Interviewer: How does a nanobody grip a site where aromatic side chains and strand backbone lie beside a helix bearing both charges? The target is a DUF3303 domain-containing protein from Desulfobotulus: MQNIEIIRICAFNEASREEAVIKAREVIETCHNGGEGVAIWTSTDQSTDMLILLKRKGDIPIKSYSMEGLQIADYFSRFGWISHSLWQDIAPMEEKTSG

The starting nanobody is: QVQLQESGGGVVGPGGSLRLACAFSGRTFNLYTVAWFRQTPGEERDFVAAINARSGVTSYGDFVEGRFTITRDNAKNTVNLQMNFLKPEDTADYYCAANEYRYSDRPLVYWGQGTQVTVSS

Computed backbone of the complex, before any changes:
């Protein structure tokens, strides 16, 4: 069963999103073994919007935010409006690999 | 219920100073990031400054150029914007806004009603 945290950033302006993207790449390089389990997405239709997706580790309770997620959300609130939410995959995308 | 009220706007000459305040009503002010925006008629809002909740880290729009300082006082549930060396270009309605990032499915942003700053000789 796969669980993720989503940190949505609605940046204060376009320059703030640009800075946020740069910083997110730097944080990934230093905090998560080269960014494994972390994804950064920028909106294609809202120039101020981006997402940071975190794959949850181990036995973190399903309704609890991770320490890493809380730190990321706090740090990135300097760049924009934040929402931080917890999601569970209840209908996993099938592995369509040979196997 | 969260409510925000700005104060401290007014008329000042070029090079002058004003101190804006944003009074927060509601629970858990310490969990809110607060930001100031400004707007002139017919234009989009410009980002002025922000101060985040836990760490108190500040950020500023490029046009501020070191002239403004945002601070927060969690004991008084206020955020202040000290504006120095004001220019006519700083004339605008100034709005504070607040967002709590925890326990939220989408950004929930609360806005004040605004306070007018006019810089003229």

Designer: It has to cover greasy surface while satisfying polar groups. The structures and binding effects here, however believable, are computed rather than measured. Numbering runs sequentially along each chain, not by an antibody scheme.

Interviewer: Take T33Y, A97R and Y101K. Thr33 grazes target Ser77 and Trp81, Ala97 rests on that tryptophan, and Tyr101 contacts target Ala73, Ile82 and His84.

Designer: Predicted binding is greatly reduced, and no reliable pose emerges. Crowding around target Trp81 is plausible, but no single mutation can be blamed.

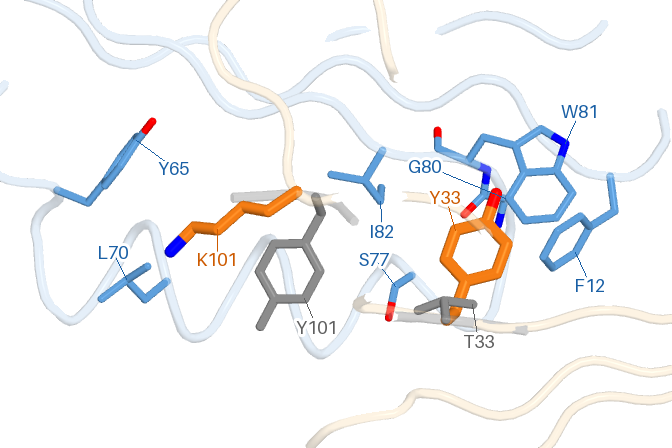
Y101K and T33Y on the parent's pose near target Trp81 and Ile82, with old side chains gray, new ones orange and target residues blue. Only one of the repeated predictions is pictured each time, with dashes for its possible hydrogen bonds; the description keeps to bonds found in a majority of the models.

Interviewer: What about S55R, N99M and S104N? Ser55 brushes target Asp74, Asn99 touches target Trp81 and hydrogen-bonds to Ile82's backbone, and Ser104 pairs backbones with target His84.

Designer: Predicted binding is essentially unchanged. Arg55 forms a salt bridge with target Asp74 and Met99 lies against Trp81 and Ile82, but both hydrogen bonds disappear. Gains may offset losses.

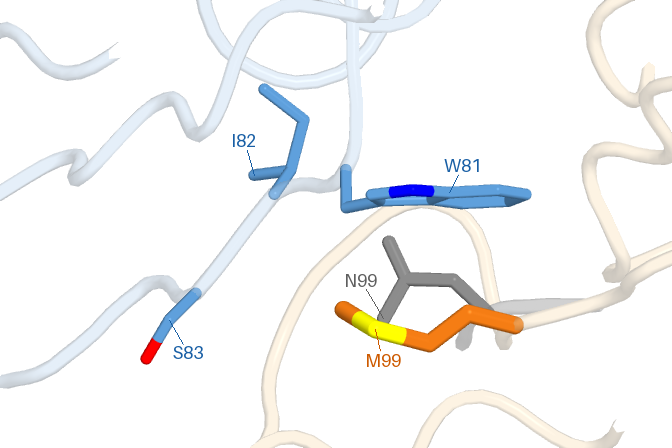
N99M beside target Trp81, Ile82 and Ser83.

Interviewer: And R106S, in CDR3, where arginine just reaches target Ser83?

Designer: It performs about the same in silico, so the parent stays. The backbones of binder residues 105 and 106 gain hydrogen bonds to that serine, without evident benefit.

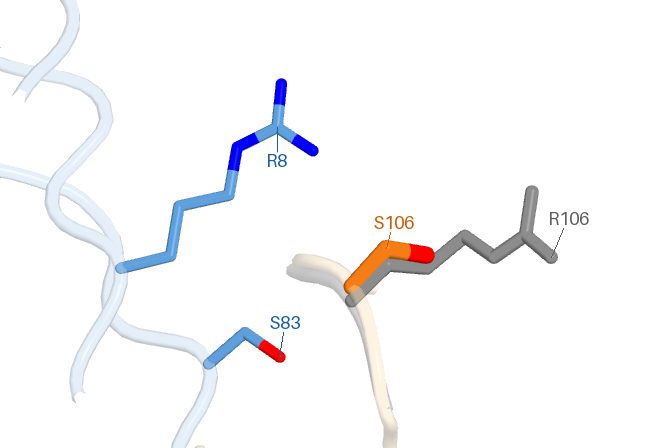
R106S near target Arg8 and Ser83.

Interviewer: Consider A53L, Y103R and R106K. Ala53 has no stable contact, Tyr103 leans on and hydrogen-bonds to target Tyr65, and Arg106 skims target Ser83.

Designer: Predicted binding is improved, making this the parent. Arg103 stays against target Tyr65 and bonds to Lys63's backbone, while Leu53 and Lys106 contribute little contact. The new bond may help, though nothing isolates it.

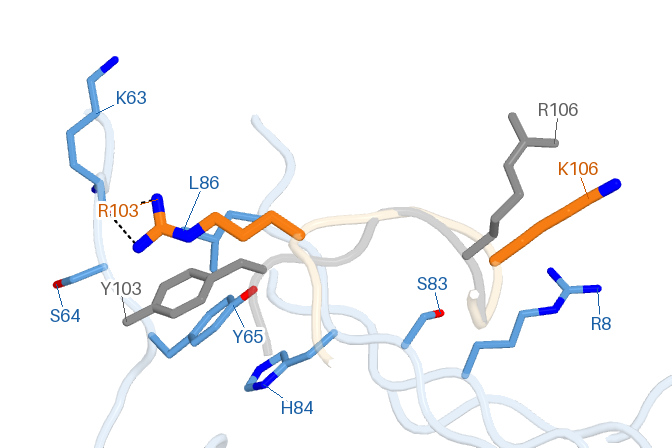
Y103R and R106K with target Arg8, Lys63, Tyr65 and Ser83.

Interviewer: Ser104 now lightly touches target Ser83, His84 and Ser85. What does S104D do?

Designer: That variant is expected to be a weaker binder. Its contacts are the same and don't explain why; perhaps a carboxylate is costly to partly desolvate here.

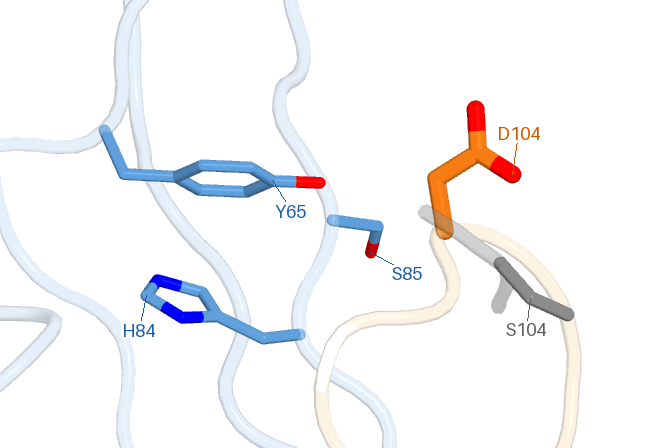
S104D beside target His84 and Ser85.

Interviewer: In CDR1, Ala35 sits against target Phe12 and Trp81. How does A35F fare?

Designer: It underperforms badly in silico, with no dependable pose. Alanine probably fits a space too tight for a ring.

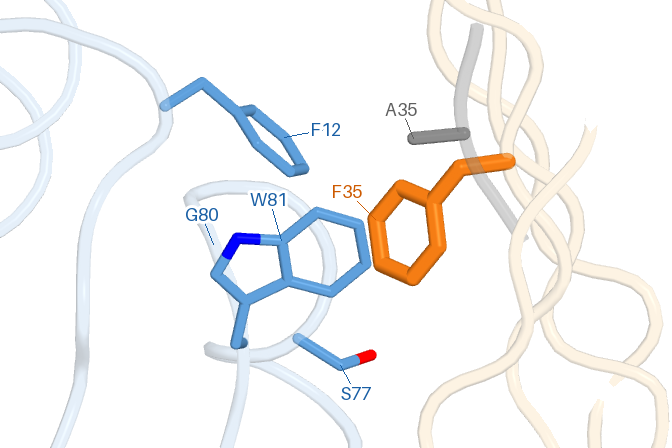
A35F with target Phe12 and Trp81.

Interviewer: Suppose T33Y and Y101K come with R102G and S104D. Thr33 meets target Trp81, Tyr101 bonds to target His84, and Arg102 and Ser104 graze that histidine.

Designer: Predicted binding is sharply reduced, and the complex cannot be placed with confidence. The pair shared with the first variant is suspect, but S104D also hurts alone.

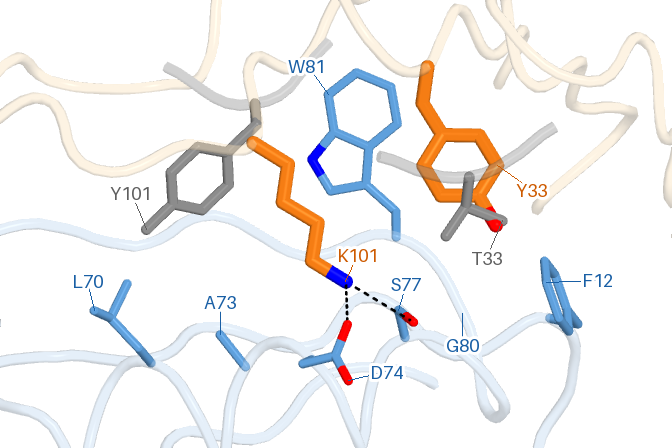
Y101K and T33Y near target Leu70, Ala73, Ser77 and Trp81.

Interviewer: What of S55G, where the CDR2 serine brushes target Asp74?

Designer: Predicted binding is about unchanged, and the mutation is not kept. Gly55 makes no lasting contact. Target Asp74 loses a salt bridge to binder Arg54 but gains a bond to binder Leu53's backbone, possibly an even trade.

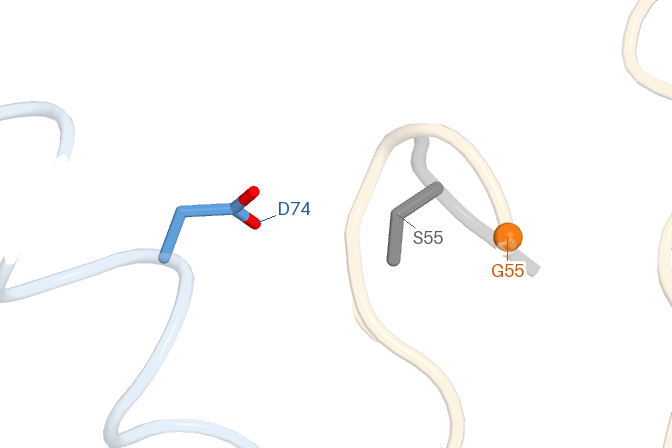
S55G near target Asp74.

Interviewer: And T33I, with threonine resting on target Trp81?

Designer: It outperforms the parent in silico and replaces it. Ile33 contacts target Ser77, Trp81 and Ile82, and binder Tyr32 gains a hydrogen bond to target Asp74. Isoleucine keeps threonine's branched shape while adding nonpolar surface, which likely suits this patch.

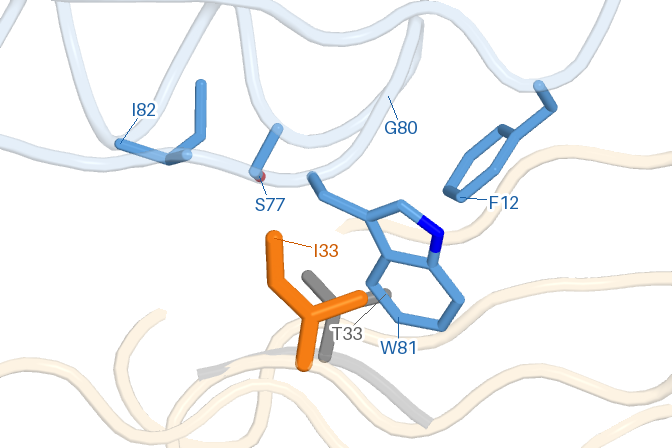
T33I with target Ser77, Trp81 and Ile82.

Interviewer: Asp105 has only glancing contact with target Arg8, Ser83, Ser85 and Trp87. What happens with D105T?

Designer: Predicted binding is reduced. Thr105 settles against target Trp87, but binder Tyr32 loses its hydrogen bonds to target Ala73 and Asp74. Removing a negative charge near target Arg8 might also matter.

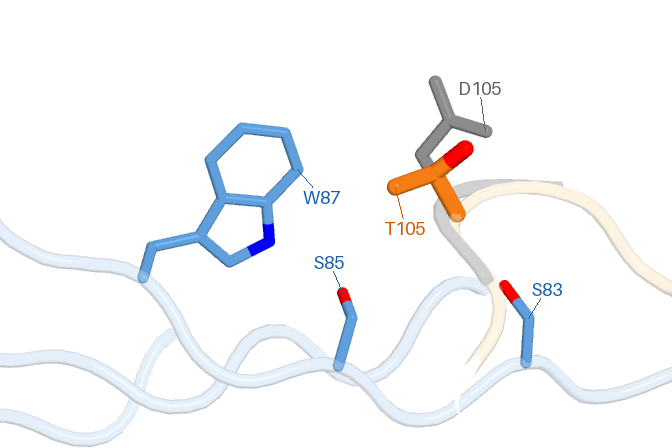
D105T beside target Ser83, Ser85 and Trp87.

Interviewer: R103E reverses a charge. Arg103 bonds to the backbone of target Lys63 and lies against Tyr65 and Leu86.

Designer: The variant ties in silico, so arginine stays. Glu103 touches target Ser85 and hydrogen-bonds with Tyr65 and Leu86's backbone, while binder Asp62 comes near the like-charged target Glu19. The sign of the charge at 103 seems secondary.

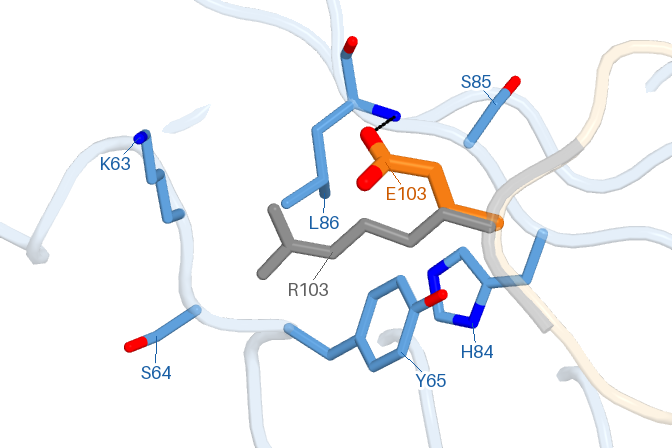
R103E among target Lys63, Tyr65, Ser85 and Leu86.

Interviewer: How about I33F, given isoleucine's contacts with target Ser77, Trp81 and Ile82?

Designer: A much weaker binder is expected, with no convincing pose. This position apparently takes threonine or isoleucine but lacks room for a ring, consistent with both T33Y variants.

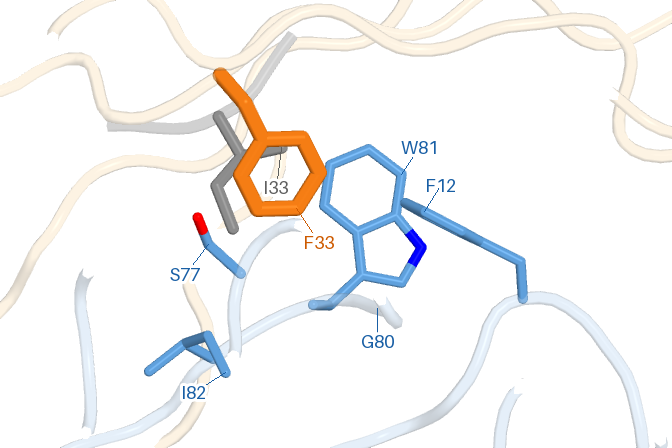
I33F with target Ser77, Trp81 and Ile82.

Interviewer: Take A35E, V57Q and A98Q. Ala35 meets target Phe12 and Trp81, Val57 rests on target Arg78, and Ala98 skims the tryptophan.

Designer: Predicted binding is heavily reduced, leaving the pose uncertain. Burying glutamate against aromatic rings is a likely cause, although the glutamines may contribute.

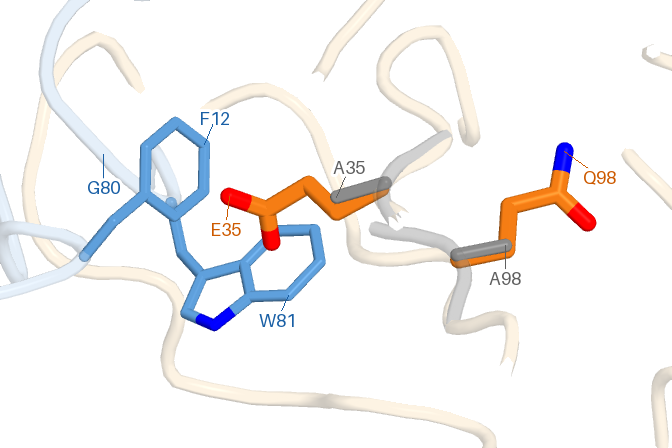
A35E and A98Q on the parent's pose near target Phe12 and Trp81.

Interviewer: What about F29L, Y32L, I33T and R103E? Phe29 has no steady contact, and Tyr32 bonds to target Ala73 and Asp74 and touches Ile82. Ile33 still sits by target Trp81, and Arg103 by target Tyr65.

Designer: This is expected to be a stronger binder and becomes the parent. Leu32 lies against target Ser77 and Ile82, while Thr33 makes only light contact. Glu103 bonds to target Tyr65 and Leu86, and binder Ser104 regains backbone pairing with target His84. Since R103E alone is neutral and isoleucine earlier beats threonine, the leucines or the combination may be responsible.

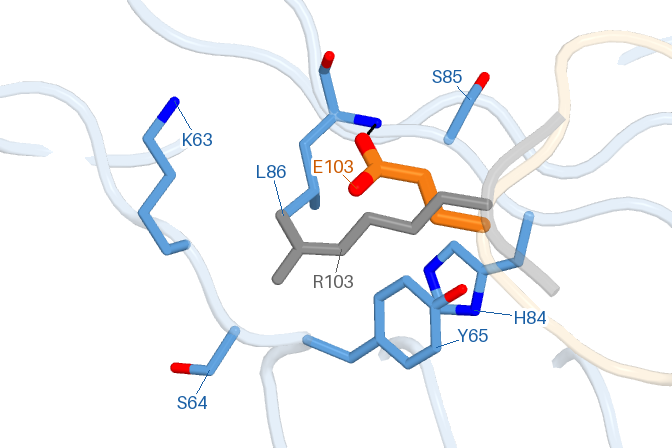
R103E with target Tyr65, His84, Ser85 and Leu86.

Interviewer: And L32R, A98K and P107S? Leu32 contacts target Ser77 and Ile82, Ala98 grazes target Trp81, and Pro107 covers target Arg8, Cys10 and Trp81 through Ser83.

Designer: It underperforms severely in silico. The pose shifts, Ser107 loses proline's contacts, and Arg32 and Lys98 scarcely reach the target. Lost nonpolar packing probably outweighs the contacts gained elsewhere.

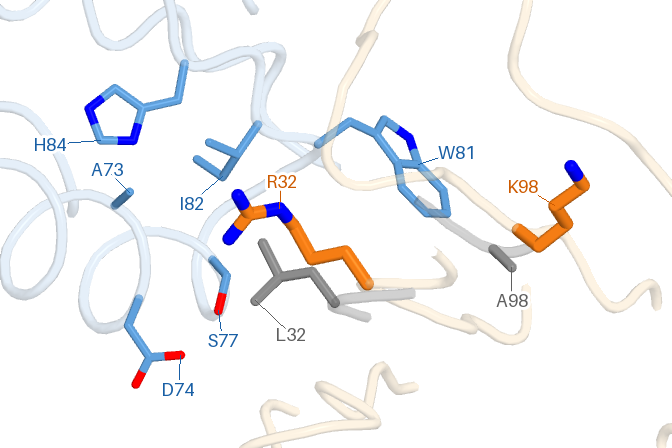
L32R and A98K near target Asp74, Trp81 and Ile82.

Interviewer: Consider S59T, A98P and Y101F. Ser59 bonds to target Arg78's backbone, and Ala98 brushes target Trp81. Tyr101 nestles among target Tyr65, Leu70, Ala73 and Ile82, hydrogen-bonding to His84.

Designer: Predicted binding is greatly reduced. Thr59 keeps its bond, but Phe101 only touches target Tyr65 and His84, and binder Glu103 and Ser104 lose their hydrogen bonds. The missing hydroxyl could be responsible, or Pro98, now out of contact, could distort CDR3.

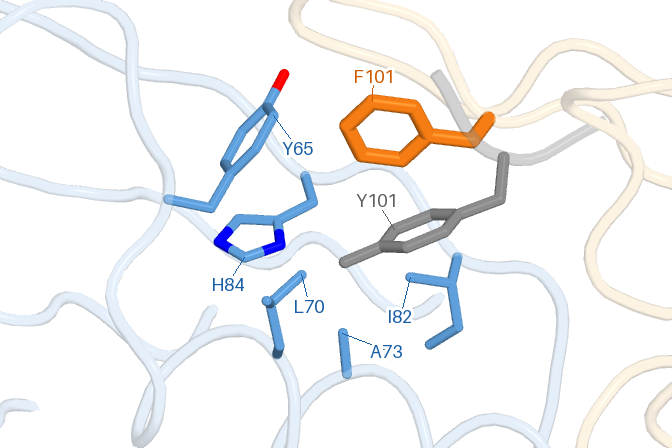
Y101F among target Tyr65, Leu70, Ala73, Ile82 and His84.

Interviewer: Which design comes out best overall?

Designer: The one carrying F29L, Y32L, A53L, Y103E and R106K, whose predicted binding is much improved over the start: QVQLQESGGGVVGPGGSLRLACAFSGRTLNLLTVAWFRQTPGEERDFVAAINLRSGVTSYGDFVEGRFTITRDNAKNTVNLQMNFLKPEDTADYYCAANEYRESDKPLVYWGQGTQVTVSS

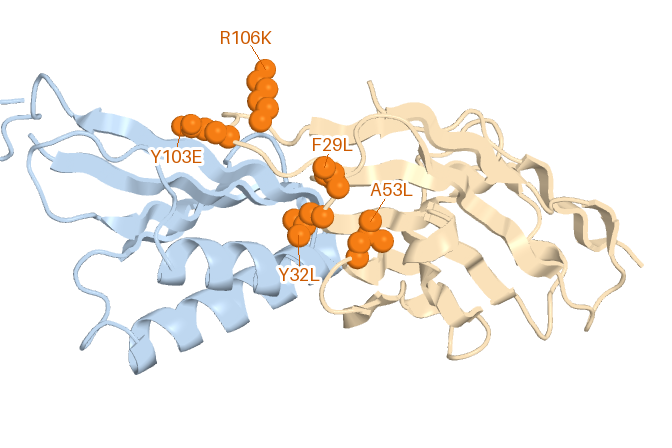
The final complex, with the target pale blue, the binder pale orange and side chains that differ from the start as orange spheres.

Interviewer: So what does this target want from a binder?

Designer: The predictions favor a close nonpolar fit around target Phe12 and Trp81, supplied by binder Ala35, Phe37, Phe47, Ala50, Ala97, Pro107 and Val109. Binder Asn52 and Ser59 hydrogen-bond to the helix, Asn99, Glu103 and Ser104 to the strand backbone, and Tyr101 bridges helix and strand.

On the binder, they favor alanine at 35, threonine or isoleucine at 33, and leucine at 32 in the final combination, while 103 accepts a long side chain of either charge. They disfavor rings at 33 or 35, aspartate at 104 and threonine at 105. Replacing Ala97, Ala98, Tyr101 or Pro107 also looks risky, though that evidence comes only from combined mutations.